A phenylalanine on one of the target's helices stands out in this site, with other oily side chains nearby and charged ones around them. The target is a response regulator from Rhodospirillales, possibly a single domain of it, and the binder is a nanobody. Nothing here has been assayed: all structures and effects on binding are a model's predictions.

Target sequence: MIDAPVKRVLVIDDDQGFRDFARDAALSQGWAVETAANGQGGCTAFTRFKPDVVVLDIVMPEMDGFEVLRWFAQSGAVAKFIVLTGYNPDYANAAEKLGGAMGLNQVQMLTKPVRLATLVAAIAG

Starting nanobody: QVQLQESGGGLVQPGGSLRLSCAASGSISKLFGQGWYRQPPGKQREWVATIFRDGFTVYADSVKGRFAISRDNAKNTVYLQMNDLKPEDTAVYYCNALSRHGTSWGQGTQVTVSS

A model of the two together, with the target as the first chain:
């Protein structure tokens, strides 16, 4: 009998409401979850927590999601990145091109607001 | 609010060079990045290049190796150096800026590559 490893999810978003929503969603699936309220905290948590999946908001004060993606790529991070954008296709394009240029193999874009089922499916896949 | 003004467009022969400038003003202290798009005649606007706040640059495959985006923070100006220009580079070139409040666009500058 072989059990799959428990999925480890890191959520980086400055909105507490979203962090709570995403934490609850991950816990409902039996996944390990950590949250960070800003980009710098997210980078620190990544090193400690070693997530399989990172849910990352682009629009954050101080250190934005593009800078966080670049930090992850430069650090040799191996994880799936789910990048959250508002309803702005220019942010999605920029994140996609940055991910491709930095060699991040698994970058998926989602538009906020995101439904529970959509977020869970993105993390699980 | 961010205001953007492009300049430097013009008529150039194939193989020639141009440098476009995009001067930014207004609420520019926390831009996520700035970039260039172009709209060829009769086609949709397409992405050309982006420079992020930390200085990292990315390019569309069609211009990689020929175009270079750069930024002068002291002048709040982003440049697009376009070398080895081809007729298919003919377009109205728009600069943009990404901020927490959305995207700002310039009015565009025409680049025409013609023999």
């Amino acid at each position: 009998m072989i059990d799959a490893p428990v999925k480890r999810v890191l959520v980086i978003d400055d909105d507490q409401g979203f962090r709570d929503f995403a934490r609850d969603a991950a816990l409902s699936q039996g996944w390990a979850v950590e949250t960070a309220a800003n980009g710098q905290g997210g980078c620190t948590a990544f090193t400690r927590f070693k997530p399989d999946v990172v849910v990352l908001d682009i629009v954050m004060p101080e250190m934005d999601g593009f800078e966080v993606l670049r930090w992850f790529a430069q650090s040799g991070a191996v994880a799936k990145f789910i990048v959250l954008t508002g309803y702005n296709p220019d942010y999605a394009n920029a994140a996609e091109k940055l991910g491709g240029a930095m060699g991040l193999n698994q970058v998926q874009m989602l538009t906020k607001p995101v439904r529970l089922a959509t977020l869970v499916a993105a993390i699980a896949g | 609010q961010v205001q953007l003004q492009e300049s430097g467009g013009g008529l150039v022969q194939p193989g020639g060079s141009l440098r476009l400038s995009c001067a930014a003003s207004g609420s520019i202290s926390k831009l996520f990045g700035q970039g260039w798009y172009r709209q060829p005649p009769g086609k949709q606007r397409e992405w050309v290049a982006t420079i992020f706040r930390d200085g990292f640059t990315v390019y569309a495959d069609s211009v990689k190796g020929r175009f270079a985006i750069s930024r002068d923070n002291a002048k709040n100006t982003v440049y697009l150096q376009m070398n080895d220009l081809k007729p298919e580079d003919t377009a109205v070139y728009y600069c943009n800026a990404l901020s927490r409040h959305g995207t700002s666009w310039g009015q565009g500058t025409q680049v025409t590559v013609s023999s």

Numbering runs sequentially along each chain, not by an antibody scheme. At the start, the binder's F32 and F52 meet that phenylalanine, F66. Binder R53 and D54 pair with target charges, while CDR3 lies along target N88, D90 and Y91. Each step makes one substitution in the working design, the best so far, and is judged against it.

Step 1. Is S to T at position 99, in CDR3, predicted to enhance affinity, reduce it or be neutral?

Result: Neutral. The serine's backbone hydrogen-bonds to target Y91, whereas the threonine makes no lasting contact. Binder L98 and T103 gain contacts with target N88, perhaps compensating. The serine stays.

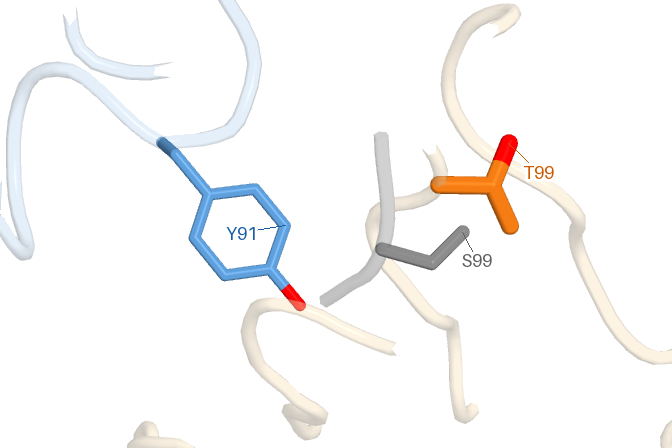
S to T at position 99 beside target Y91, with the old side chain gray, the new one orange and target residues blue. Here and below, any dashes link polar atoms that lie close in one sampled model; the discussion ignores those that don't recur across predictions.

Step 2. Tighter or looser predicted binding after L to M at position 98, in CDR3?

Result: Tighter. The leucine touches only target Y91, but methionine reaches F66 and A94 too, and binder F32 gains contact with Y91. A longer, flexible chain seems to fill this hydrophobic patch better. M98 joins the working design.

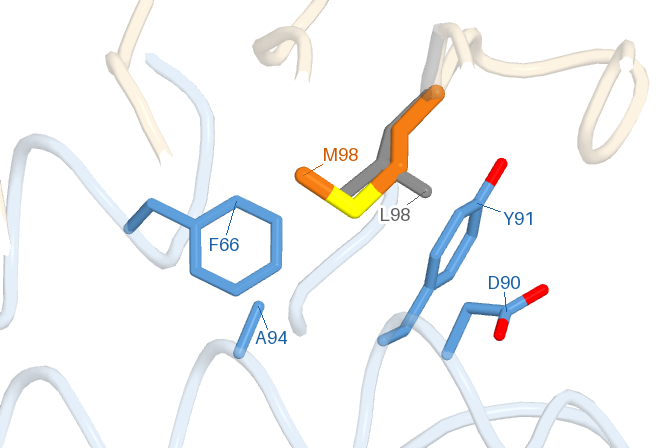
L to M at position 98, with target F66, D90, Y91 and A94.

Step 3. What verdict would you give N to R at position 96, in CDR3?

Result: Strongly unfavourable; predicted binding falls sharply. The asparagine only grazes target D90. Arginine might seem a natural partner for that acid, yet the model can no longer place the binder reliably, possibly because the long chain lacks room. The asparagine stays.

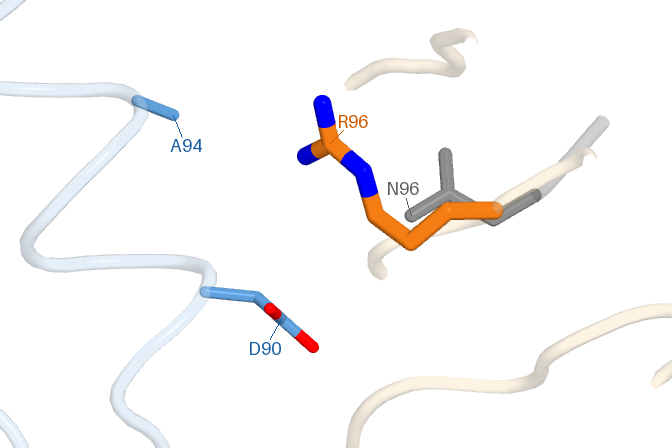
N to R at position 96, with target D90 and A94.

Step 4. With M98 in place, is predicted binding gained or reduced with S to T at position 99?

Result: Reduced. The backbone bond to target Y91 survives, and binder R100 gains contact with target V59, so the contacts do not explain the decline. The serine is kept.

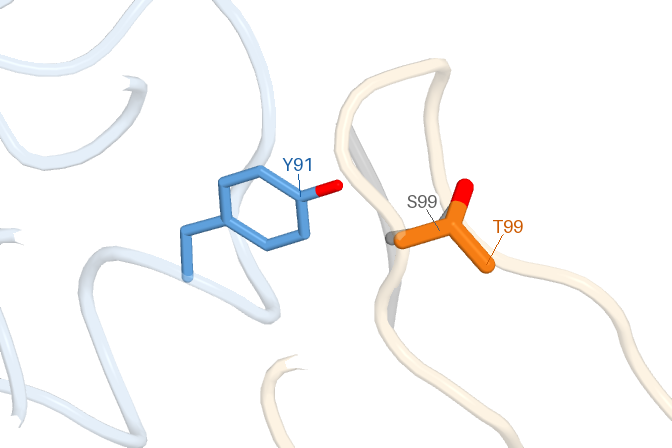
S to T at position 99, with target Y91.

Step 5. Does T to H at position 103, in CDR3, reduce the binder's affinity?

Result: Yes, predicted affinity drops steeply. The threonine hydrogen-bonds to target N88 and D90 and nestles against D90. With histidine, no dependable complex emerges. Its ring is probably too bulky for a place that suits a small hydroxyl group. The substitution is dropped.

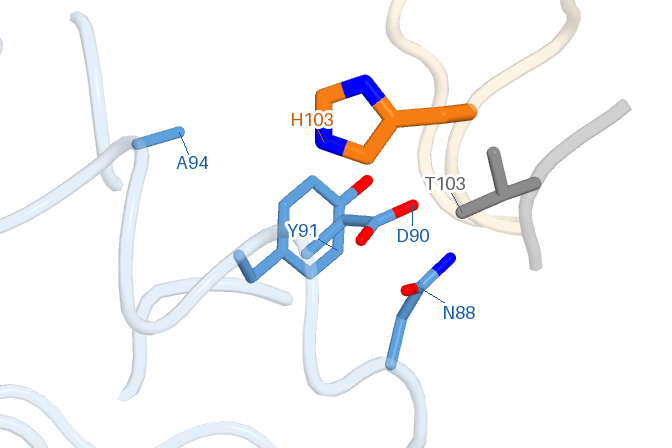
T to H at position 103, with target N88, D90, Y91 and A94.

Step 6. Would you class D to T at position 54, in CDR2, as affinity-enhancing, affinity-reducing or neutral?

Result: Affinity-reducing, by prediction. The aspartate forms a salt bridge with target R70, which uncharged threonine can only lean against. Binder Y37 gains a hydrogen bond to target D90, while F32 loses target Y91. The missing charge pair is the likely cost, and D54 remains.

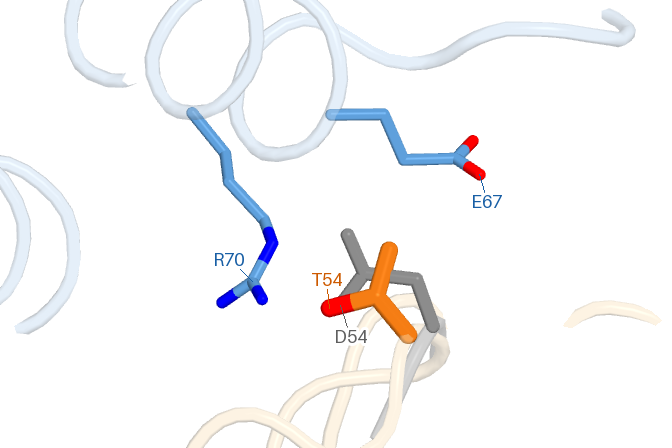
D to T at position 54, with target E67 and R70.

Step 7. Tighter or looser after V to T at position 58, in CDR2?

Result: Neither, really, in the model. Valine touches target K97 and A101; threonine, similar in shape but more polar, keeps only A101. The K97 contact apparently counts for little. The valine stays.

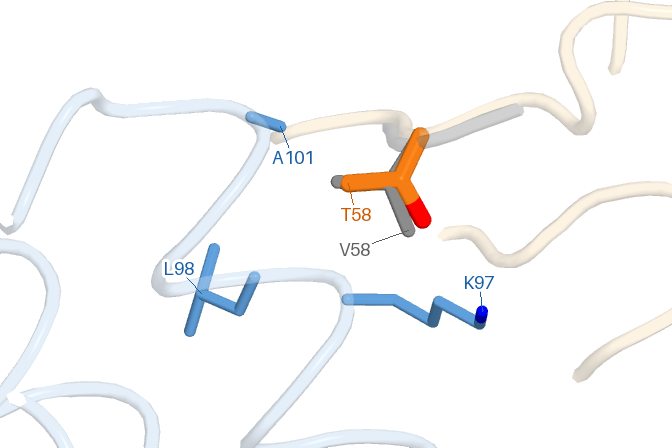
V to T at position 58, with target K97, L98 and A101.

Step 8. What is your verdict on M to I at position 98?

Result: Strongly unfavourable; computed binding goes far down. Methionine spans target F66, Y91 and A94, whereas isoleucine leaves the binder's placement uncertain. The shorter, branched chain may be unable to support the interface in this version of the binder. M98 is retained.

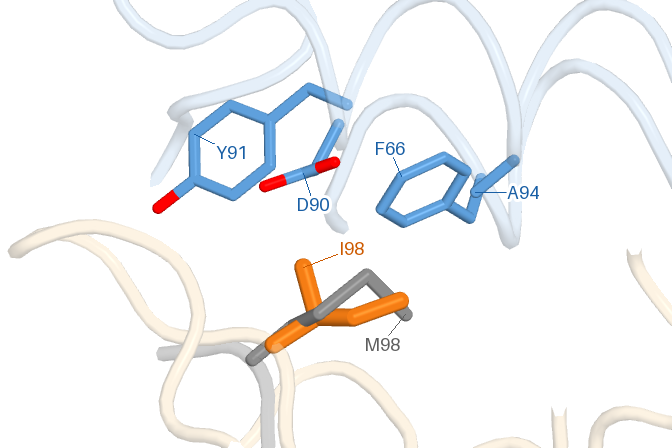
M to I at position 98, with target F66, D90, Y91 and A94.

Step 9. Is binding gained or reduced with S to L at position 99?

Result: Greatly reduced, the model predicts. It finds no trustworthy arrangement for the leucine variant. Since the serine meets target Y91 through its backbone, the contacts offer no clear reason why the side chain matters so much. The serine stays.

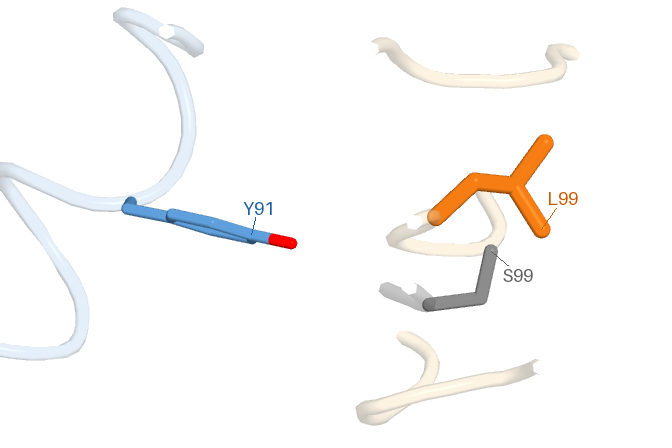
S to L at position 99, with target Y91.

Step 10. Does F to Y at position 52, in CDR2, reduce affinity?

Result: No, predicted affinity increases. The ring still lies against target F66, A94 and L98, and the tyrosine adds a hydrogen bond to the backbone of A94. Binder Y37 also gains one to target N93. Adding a polar link without sacrificing hydrophobic contact plausibly explains the gain. Y52 is carried forward.

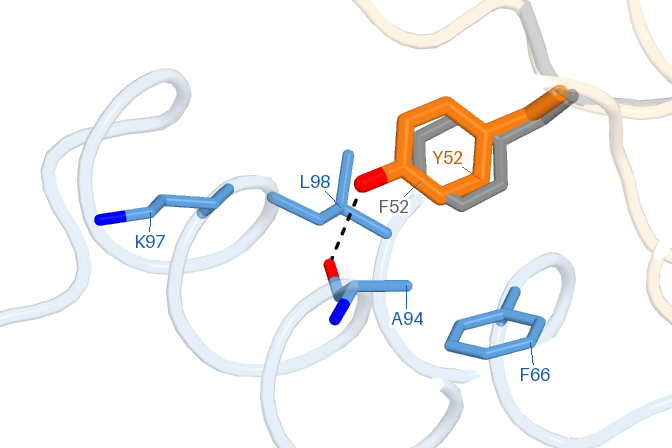
F to Y at position 52, with target F66, A94, K97 and L98.

Step 11. With Y52 in place, how would you classify S to T at position 99?

Result: Affinity-reducing, as modelled. Both residues make the same backbone bond to target Y91, leaving the loss unexplained by contacts. The working design is unchanged.

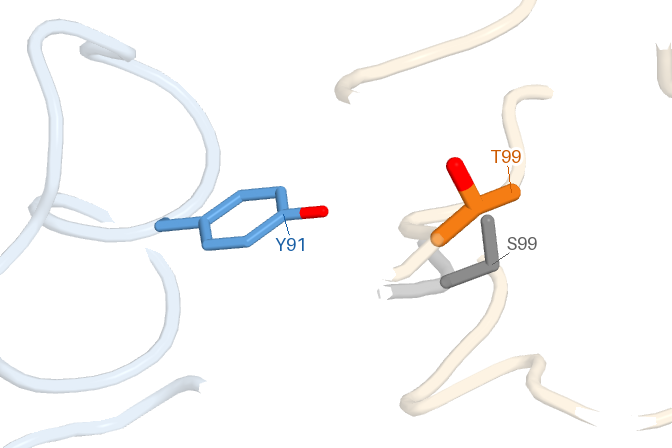
S to T at position 99, with target Y91.

Step 12. Tighter or looser after G to S at position 102, in CDR3?

Result: Much looser, by prediction. Glycine's backbone hydrogen-bonds to target Y91, but serine merely brushes N88 and Y91. Elsewhere, binder M98 gains contact with target D90, and binder D54 comes up against the like charge of target E67. The loop may need a backbone shape that only glycine adopts easily. G102 stays.

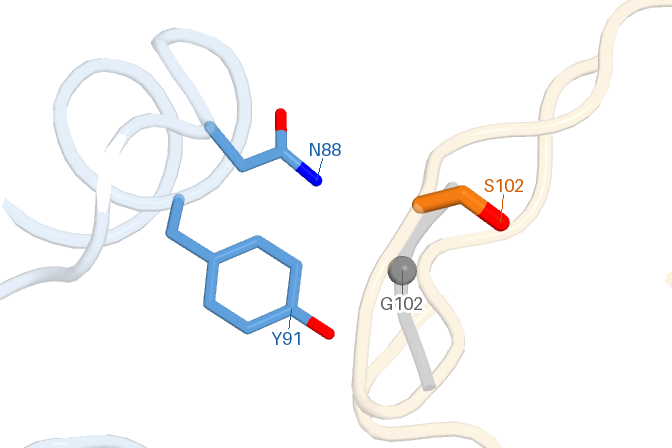
G to S at position 102, with target N88 and Y91.

Step 13. What verdict would you give T to S at position 103?

Result: Favourable; predicted binding goes up. Serine preserves the hydrogen bonds to target N88 and D90 and stays snug against D90, which now also bonds to binder N96 and W105. Removing a methyl group may let these neighbours close around the acid, consistent with histidine's poor showing. S103 is adopted.

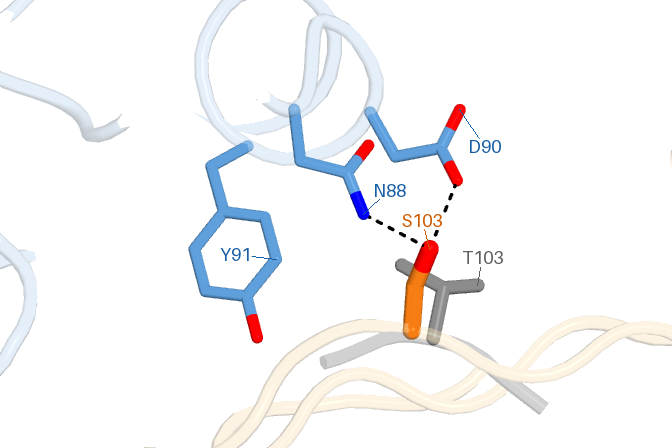
T to S at position 103, with target N88, D90 and Y91.

Step 14. Is binding gained or reduced with G to L at position 33, in CDR1?

Result: Gained, according to the model. Glycine has no persistent contact, while leucine reaches target F66 and L98. Binder W47 and T50 also settle against target L98, and W47 against A101. Filling a hydrophobic gap seems to outweigh three losses: binder F32's contact with target Y91, and the hydrogen bonds from binder Y37 to N93 and Y52 to A94. L33 enters the working design.

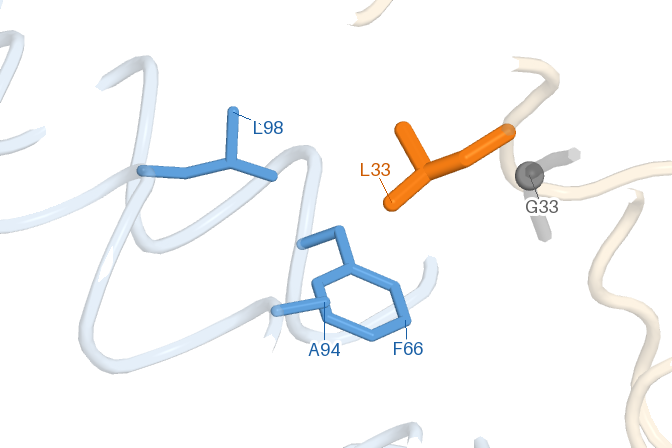
G to L at position 33, with target F66, A94 and L98.

Step 15. With Y52, S103 and L33 present, does M to I at position 98 reduce affinity?

Result: No, predicted affinity is about steady. Isoleucine keeps target F66 and Y91 but gives up D90 and A94. Binder Y52 gains contact with target L98, and S103 a hydrogen bond to N88. The interface may now depend less on methionine's reach than in step 8, though no single intervening substitution can be credited. M98 stays.

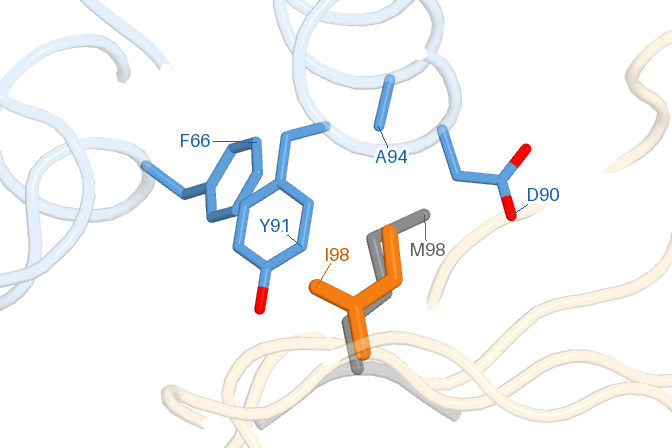
M to I at position 98, with target F66, D90, Y91 and A94.

Step 16. How would you classify S to F at position 99?

Result: Neutral, as computed. The backbone bond to target Y91 persists and the ring adds no contact. Binder R100 shifts from target V59 to P61, R53 gains a bond to the backbone of target E62, and S103 sits less closely against D90. Since so large a residue is tolerated here, size alone cannot explain the earlier losses at this position. The serine is kept.

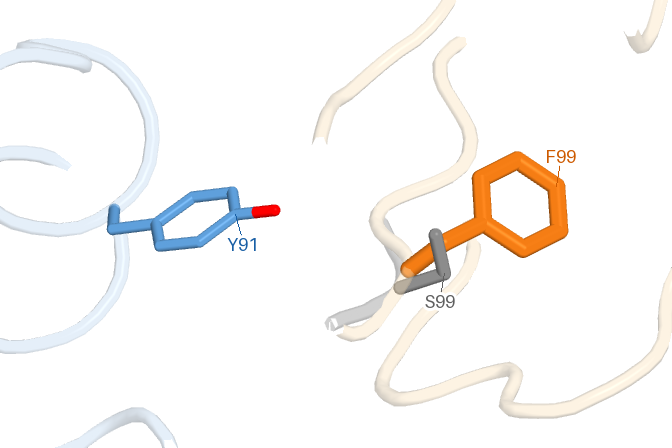
S to F at position 99, with target Y91.

Step 17. Tighter or looser after F to I at position 32, in CDR1?

Result: Looser, the model predicts. The ring covers target V59, D64 and F66, whereas isoleucine touches only D64. Binder R53 also loses its salt bridge to D64, M98 its contact with F66, and R100 its contact with V59. The broad ring appears to brace its neighbours, and F32 remains.

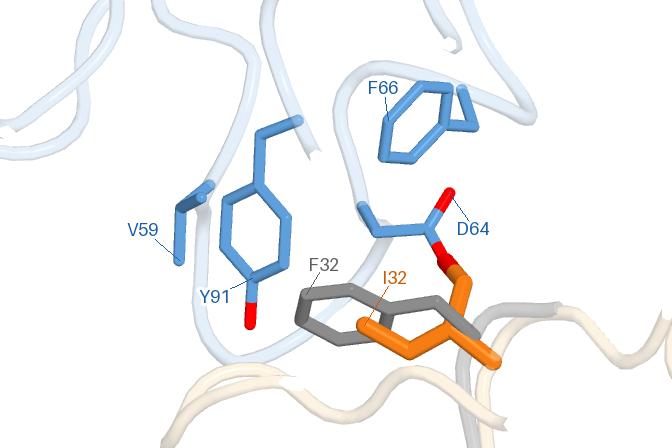
F to I at position 32, with target V59, D64, F66 and Y91.

The best design overall is the one from step 14, combining G to L at position 33, F to Y at 52, L to M at 98 and T to S at 103. It is predicted to bind far better than the start, and its interface is modelled with confidence.

Final nanobody: QVQLQESGGGLVQPGGSLRLSCAASGSISKLFLQGWYRQPPGKQREWVATIYRDGFTVYADSVKGRFAISRDNAKNTVYLQMNDLKPEDTAVYYCNAMSRHGSSWGQGTQVTVSS

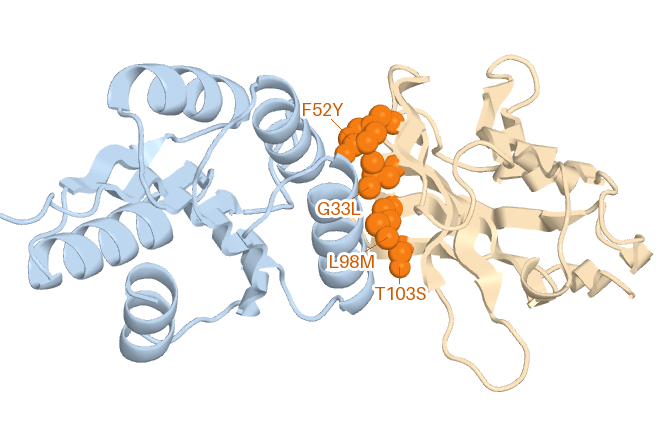
The whole final complex, with the target pale blue, the binder pale orange and side chains that differ from the start as orange spheres.

The predictions favour a binder that covers target F66 and L98 with hydrophobic side chains: an aromatic ring at binder position 32, leucine at 33, tyrosine at 52 and flexible methionine at 98, supported by W47 and T50. At the edge, binder R53 pairs with target D64, and an acid at 54 is preferred for target R70. Target D90 suits a small hydroxyl at binder position 103, backed by W105, while target Y91 takes backbone bonds from binder S99 and G102.

The predictions argue against arginine at binder position 96, histidine at 103, isoleucine at 32, and giving up the charge at 54 or the glycine at 102. Position 58 tolerates threonine. Nothing tried at 99 beats serine, and the effects of substitutions there and at 98 depend on the rest of the binder.